The binder covers a mixed surface on a ubiquinone biosynthesis O-methyltransferase from Spirochaetota, where helices, strands and loops place charged side chains among hydrophobic ones. The binder is a 122-residue nanobody with three antigen-binding loops, CDR1, CDR2 and CDR3.

Target sequence: MSEWFEDETFWITYAPLMFDEVRWAEVKTSVDNILKLAPIGPGAPVLDICCGVGRHTSEFARRGFAVTGVDITQAYLDAAKETAAGAPIQPEFIHQDVRHFLRPKSFKLCLNLFASFGYFGNPRDDLLVLKNCARNLSPGGWFILETLGKEVEARDFLVTEEFERGGWQVRTEYEVVDDWEGVRNRWILRDGDKVVDRSFVLRLYSALEMKTALREAGFTQIDIFGGLDGRPYDQNALSLVARAAVK

Starting design: QVQLVESGGGLVQPGGSLRLSCAASGRNFRIQTMHLLAWFRQAPGQGLEAVATILNEGGSTYYADSVKGRFTISRDNSKNTLYLQMNSLRAEDTAVYYCAARDPLRPGREYWGQGTLVTVSS

The predicted pose of the binder on its target:
Amino acid sequence: MSEWFEDETFWITYAPLMFDEVRWAEVKTSVDNILKLAPIGPGAPVLDICCGVGRHTSEFARRGFAVTGVDITQAYLDAAKETAAGAPIQPEFIHQDVRHFLRPKSFKLCLNLFASFGYFGNPRDDLLVLKNCARNLSPGGWFILETLGKEVEARDFLVTEEFERGGWQVRTEYEVVDDWEGVRNRWILRDGDKVVDRSFVLRLYSALEMKTALREAGFTQIDIFGGLDGRPYDQNALSLVARAAVK
Amino acid sequence: QVQLVESGGGLVQPGGSLRLSCAASGRNFRIQTMHLLAWFRQAPGQGLEAVATILNEGGSTYYADSVKGRFTISRDNSKNTLYLQMNSLRAEDTAVYYCAARDPLRPGREYWGQGTLVTVSS
């Protein structure tokens, strides 16, 4: 056993909470918005890091893009391959830790979506992922990252919540750690006698911190938005969306 | 605490119209800060069905095939309220209607109303 985010049993257990069936229509809109933010030519190569069950990977593939999806969880990639069946160009799915994925100058668009950034135990690993994304882009290529955003999380902060999802009674507990550098998430799932209790820290980035990290990683043309639709990052933001390029 | 409260349900004849409202409240809660706003319904003995959705990123709307052309989802951010205009009602539209607000980036930010009954009967 290595890092908590490498624990496949954890990700399989929480899959019903993370990948419910309600929102396949959302994926089409998200891809439309991404392509408006980062115009790329027909059939361009696209990298989807932390692709999960491949919802965005599959939608880009259905539109004729050459897509590579990377995730550390094999069970998610197996599901992603089934979802992508019938696409004009079959996506490539790679079982790998994104900190180690390098195909220099191979992609016109690199994606890190669905708040999948910030799960490593230290900011150096986060920066490594950003550096690798920059290296993986051909000149003029675009990087799009969607995360919670420290400012948005502070506005919407909840200490605890209780709800039902996927047959589980769920209680969540949230705690700010390290002077807002992260939020500890504790998820307690109960189904009769079965109890699953797991915790992790999500690192939070402010708009300034994200711009700083992206610049250090070698990106240029760095813009921050409050959503994939390109809205301002302000008190009405839905999330923190970063768009950046390489030269 | 965030609360969603539906209103506007009731008994209506086939071919009639109803307008459902979903008033949102809570400390500093505003519906424009949620990624997704939706109406769901559950007919007696049936599962939950997504009826209409607004995606706040871009304002796109989506409808179930069974209601397309007859129902319209809308919102008024200044009143913190989501609406469902239901026209040309049919007996199969009889259900409890629920509003929902979701943030798929944070699973714990999902809110549901308690529902309002719509009965379409002669």
């Amino acid at each position: 056993m290595s890092e908590w985010f490498e624990d496949e049993t954890f990700w399989i257990t929480y899959a019903p909470l993370m990948f419910d069936e309600v929102r396949w229509a959302e994926v089409k809109t998200s891809v439309d918005n991404i392509l408006k933010l980062a115009p790329i030519g027909p059939g361009a190569p696209v990298l989807d890091i932390c692709c999960g069950v491949g919802r965005h990977t599959s939608e880009f593939a259905r539109r004729g893009f050459a897509v590579t999806g990377v995730d550390i969880t094999q069970a998610y990639l197996d599901a992603a391959k089934e979802t992508a069946a019938g696409a004009p160009i079959q996506p490539e799915f790679i079982h790998q830790d994104v900190r180690h994925f390098l195909r220099p100058k191979s992609f016109k668009l690199c994606l890190n979506l669905f708040a999948s950034f910030g799960y490593f135990g230290n900011p150096r690993d986060d920066l490594l992922v950003l550096k690798n994304c920059a290296r993986n882009l051909s000149p003029g290529g675009w990087f799009i990252l969607e995360t919670l955003g420290k400012e948005v999380e502070a506005r919407d902060f909840l200490v605890t919540e209780e709800f039902e999802r996927g047959g589980w009674q769920v209680r969540t507990e949230y705690e700010v750690v390290d002077d807002w550098e992260g939020v500890r998430n504790r998820w307690i799932l109960r189904d009769g006698d079965k109890v699953v209790d797991r915790s992790f820290v999500l690192r939070l980035y402010s708009a300034l911190e994200m711009k700083t990290a992206l610049r250090e990683a070698g990106f240029t043309q760095i813009d921050i938005f409050g959503g994939l639709d390109g809205r301002p990052y302000d008190q009405n933001a839905l999330s923190l969306v970063a768009r950046a390029a390489v030269k | 605490q965030v609360q969603l409260v539906e209103s506007g349900g009731g008994l209506v004849q086939p071919g009639g119209s109803l307008r459902l409202s979903c008033a949102a409240s809570g400390r500093n809660f505003r519906i424009q800060t949620m990624h997704l706003l939706a109406w769901f319904r559950q007919a007696p003995g049936q599962g939950l069905e997504a009826v209409a959705t607004i995606l706040n990123e871009g304002g796109s709307t989506y409808y179930a095939d069974s209601v397309k052309g007859r129902f319209t989802i809308s919102r008024d951010n200044s009143k913190n309220t989501l609406y469902l205009q239901m026209n040309s009602l049919r007996a199969e539209d009889t259900a409890v209607y629920y509003c929902a607000a979701r943030d798929p980036l944070r699973p714990g930010r999902e809110y549901w109303g308690q529902g309002t009954l719509v009965t379409v009967s002669s």

Residues are numbered sequentially along each chain, not by an antibody scheme. All structures and outcomes are computed predictions, not measurements. Each mutant is built on the running best and ranked against it, and its changes are carried forward only if it ranks higher.

## Mutant 1: N56W

With N56W in CDR2, predicted binding drops. Like the asparagine, the tryptophan touches target L238 and hydrogen-bonds through its backbone to target R231, against which it now also rests. However, neighbouring binder E57 loses its contact with target G227 and its hydrogen bond to the backbone of L228, suggesting that the bulky ring unsettles the loop.

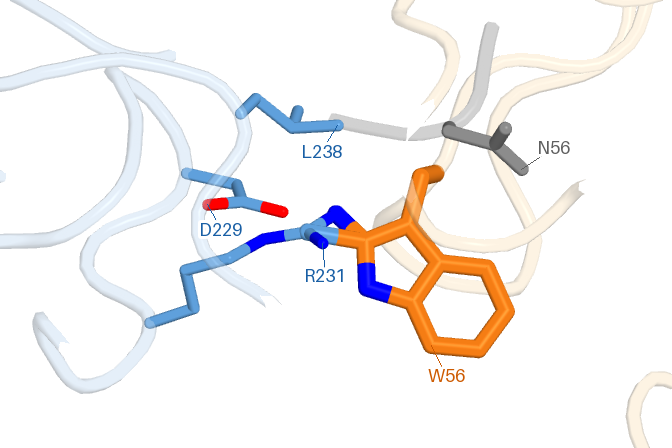
N56W beside target D229, R231 and L238, with the old side chain in gray, the new one in orange and target residues in blue. These views use one predicted model apiece and draw its polar contacts as dashes; some don't hold up in repeat predictions, and the text doesn't count them.

## Mutant 2: L105W and R106Q

With L105W and R106Q installed in CDR3, the nanobody is expected to bind about equally well. The tryptophan keeps the leucine's contacts with target F114, A115 and E146 and adds T147 and L148. The glutamine gives up the arginine's salt bridge to target E153 and its packing against L148 and Y174. Gain and loss may cancel.

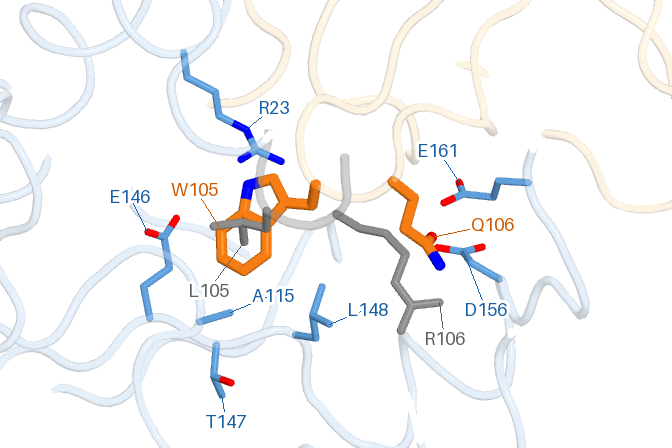
L105W and R106Q, with target residues including A115, E146, T147 and L148.

## Mutant 3: R102G

After R102G in CDR3, modelled binding improves, and the change is carried forward. The arginine pairs with target D20 but also sits near the positive R23 and R165, whereas glycine only grazes target M18. Relief from repulsion probably outweighs the lost salt bridge. Binder F40 and Y62 also gain contacts with target F19 and V22, respectively.

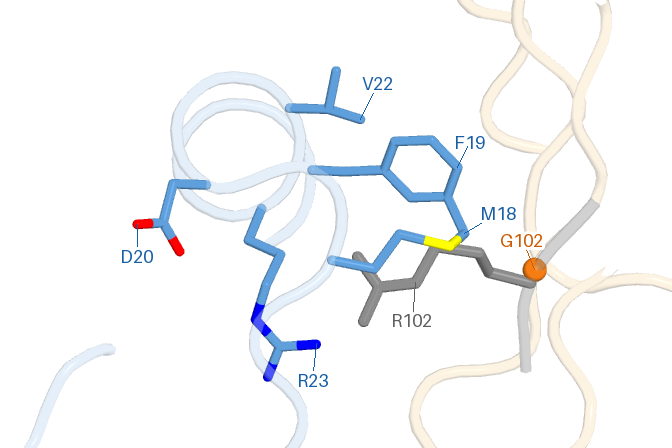
R102G among target M18, F19, D20, V22 and R23.

## Mutant 4: L55V and A100M

For L55V in CDR2 with A100M in CDR3, the prediction is weaker binding than the running best. Valine touches target E26 and T29 where leucine touches A25 and E26. Methionine reaches target V22, while alanine has no steady partner. Binder F40 shifts from target F19 to V22, and binder Y62 loses that valine. Crowding there is plausible, but either change could be responsible.

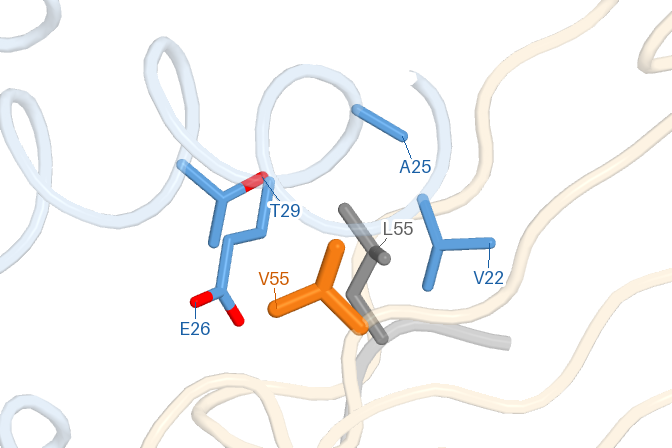
L55V beside target V22, A25, E26 and T29.

## Mutant 5: M34Q and L55F

Carrying M34Q and L55F, the binder forms a predicted interaction that roughly matches that of the running best. Position 34 in CDR1 only brushes target L238 with either side chain. Phenylalanine keeps the leucine's contacts with target A25 and E26 and extends along the helix to V22, without a net benefit for the pair.

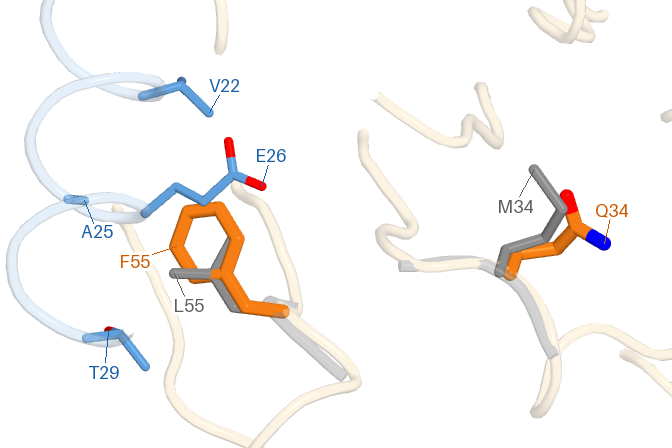
L55F and M34Q, with target V22, A25, E26 and T29.

## Mutant 6: P104R

With P104R in CDR3, computed binding rises, and this mutant becomes the running best. Proline rests against target F114. Arginine keeps that contact and adds salt bridges to target E26 and E146, so a long, positive side chain appears to suit this acidic site.

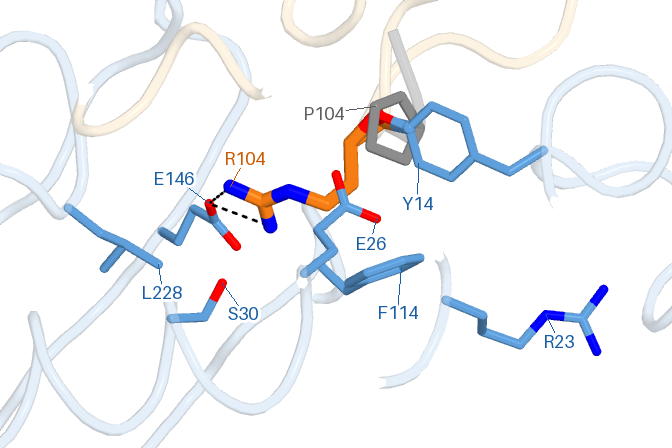
P104R, with target residues including E26, S30, F114 and E146.

## Mutant 7: R104P and E110D

With R104P and E110D installed, the nanobody is predicted to be a far poorer binder. The restored proline touches target R23, and the links to E26, E146 and F114 disappear. Aspartate keeps the glutamate's salt bridge to target R165 but lies near the negative D20. The previous mutant implicates the loss of arginine, although E110D may add to the cost.

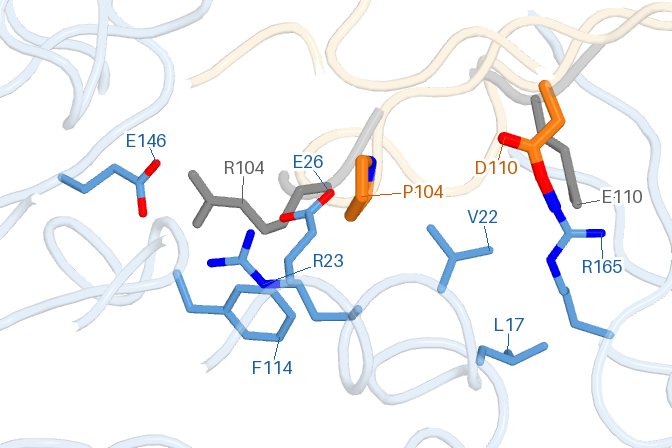
R104P and E110D, with target residues including R23, E26, E146 and R165.

## Mutant 8: L55F and R104K

After L55F and R104K, predicted binding improves, and both changes are carried forward. Lysine retains the salt bridges to target E26 and E146 and the contact with F114, adding a hydrogen bond to S30. Phenylalanine spreads across target V22, A25 and E26, where leucine reaches only E26. Binder framework residues F40 and L48 also meet target F19. Neither change is tested alone, so the credit belongs to the pair.

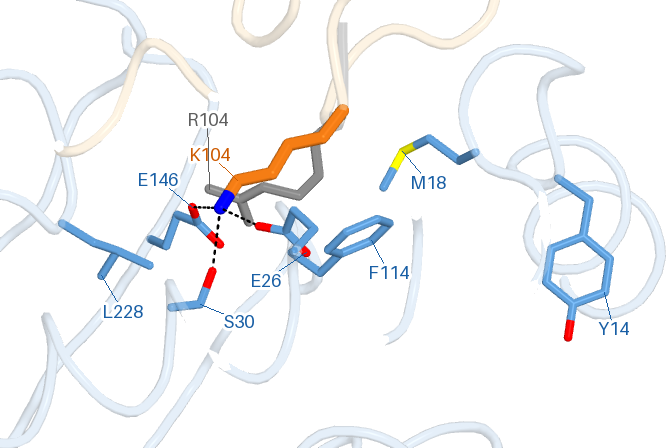
R104K, with target residues including E26, S30, F114 and E146.

## Mutant 9: H35I

For H35I in CDR1, the prediction is far weaker binding. Histidine lies against target L238, whereas isoleucine only skims R23, E26 and L238. Binder Y62 also loses target E21 and V22. A flat, polar ring may fit here in a way that a branched aliphatic group cannot, though the contacts hardly explain so large a drop.

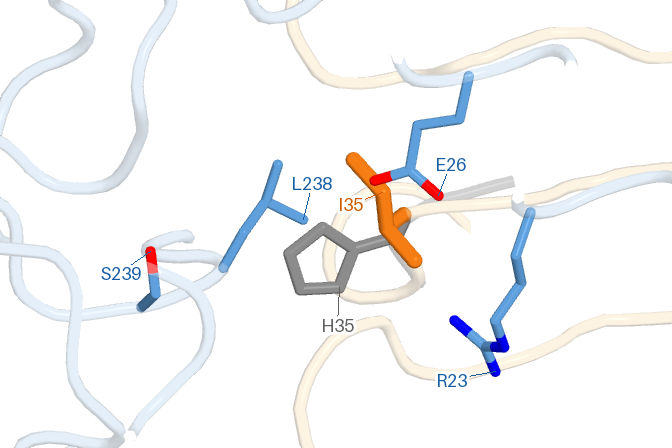
H35I among target R23, E26, L238 and S239.

## Mutant 10: T53L

Carrying T53L in CDR2, the binder is modelled to hold the target about as firmly as the running best does. Both side chains touch target V22, but with leucine present, binder F55 and Y62 lose that residue. The larger group may simply replace packing that its neighbours otherwise supply.

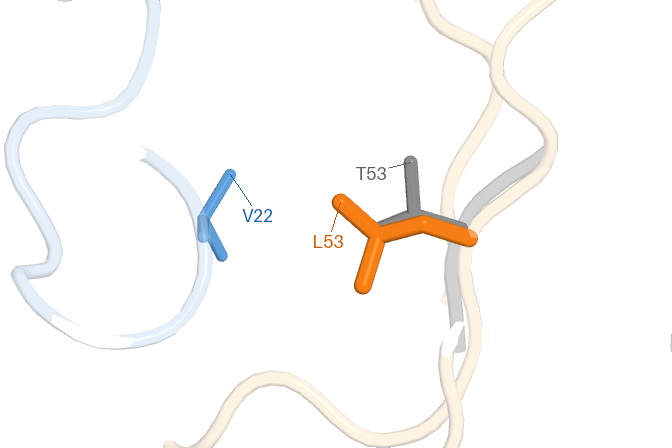
T53L beside target V22.

## Mutant 11: K104M and E110I

With K104M and E110I, predicted binding falls sharply. Methionine touches target R23 and forfeits the lysine's links to E26, E146, S30 and F114. Isoleucine loses the glutamate's salt bridge to target R165 and finds no steady partner. Lost charge pairing is the likely cause, though each change's share is unknown.

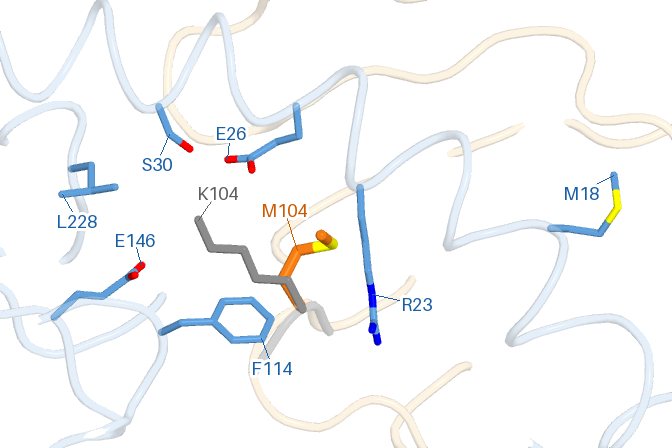
K104M, with target residues including R23, E26, S30 and E146.

## Mutant 12: G58R

With G58R installed in CDR2, the nanobody is expected to bind far less well. The glycine backbone hydrogen-bonds to target D229. Arginine loses this bond, leans on target T29 and brings its charge near the positive K36. Both repulsion and the loss of glycine's backbone freedom may contribute.

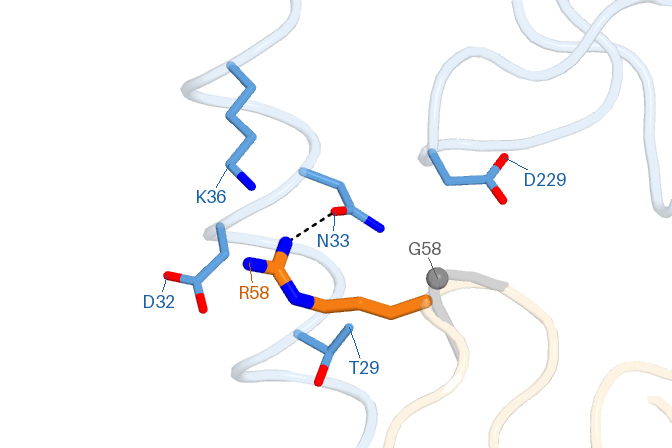
G58R among target T29, D32, N33, K36 and D229.

## Mutant 13: T53H and L105A

After T53H and L105A, modelled binding deteriorates greatly. Histidine loses the threonine's contact with target V22 and gains no lasting replacement. Leucine nestles against target F114, A115, E146 and L148, while alanine scarcely reaches F114 and L148. Vacating this largely hydrophobic patch is probably costly, but the two effects cannot be separated.

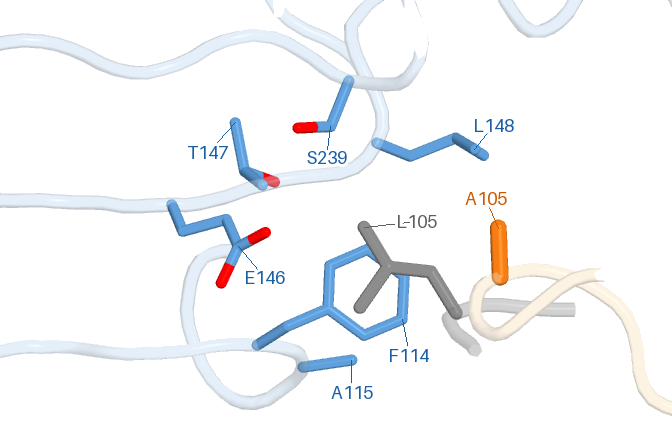
L105A, with target residues including F114, A115, E146 and L148.

## Mutant 14: G108L

For G108L in CDR3, the prediction is essentially unchanged binding. Glycine makes only glancing contact with target E161 and F163, whereas leucine settles against F163, T172 and W187. Meanwhile, binder K104 and R109 lose their respective salt bridges to target E26 and D156, which may offset the added packing.

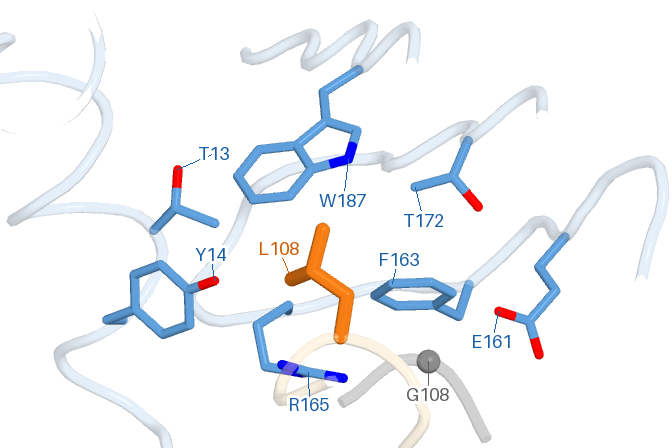
G108L, with target residues including E161, F163, T172 and W187.

## Mutant 15: F55R

Carrying F55R, the binder forms a weaker predicted interaction than the running best. Arginine gains a salt bridge to target E26 but gives up the ring's contacts with V22 and A25, and the binder shifts on the target. Covering the nonpolar face of this helix seems to matter more here than another charge pair.

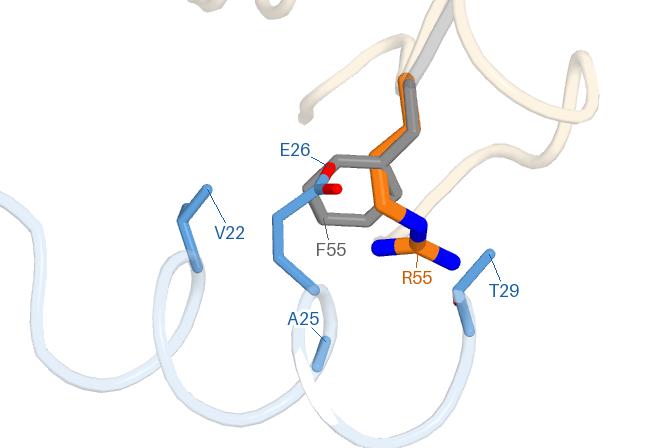
F55R beside target V22, A25, E26 and T29.

## What the target asks of a binder

The overall best is mutant 8, which differs from the start by L55F, R102G and P104K. It is predicted to bind far better than the start, and its interface is modelled with confidence.

Final design: QVQLVESGGGLVQPGGSLRLSCAASGRNFRIQTMHLLAWFRQAPGQGLEAVATIFNEGGSTYYADSVKGRFTISRDNSKNTLYLQMNSLRAEDTAVYYCAAGDKLRPGREYWGQGTLVTVSS

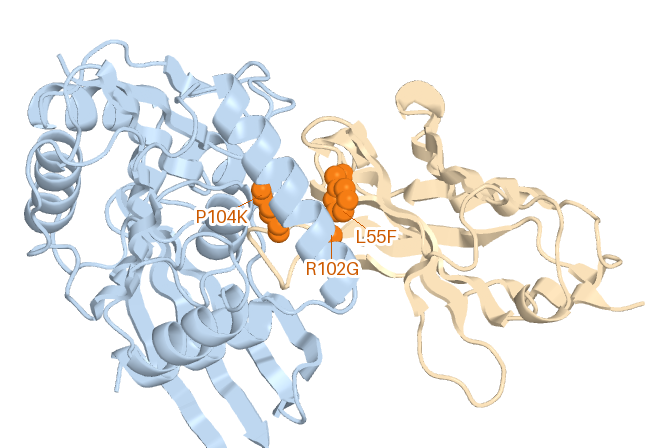
The whole final complex, with the target in pale blue, the binder in pale orange and the side chains that differ from the start as orange spheres.

In CDR3, the predictions favor a long, positive side chain at 104 to pair with target E26 and E146, and glycine over arginine at 102. They also support keeping a large hydrophobic residue at 105, against target F114 and L148, and an acidic one at 110, opposite target R165, although the evidence for both comes from paired changes.

In the other loops, the favored design has histidine at 35 against target L238, phenylalanine at 55 across target V22, A25 and E26, and asparagine at 56 and glycine at 58, whose backbones bond to target R231 and D229.

The predictions argue against placing arginine near the target's positive residues from positions 102 or 58, stripping the charges from 104 and 110 together, or putting tryptophan at 56 or arginine at 55. Extra bulk at 53 or 108 brings no predicted gain, so a new contact is best judged alongside the contacts it displaces.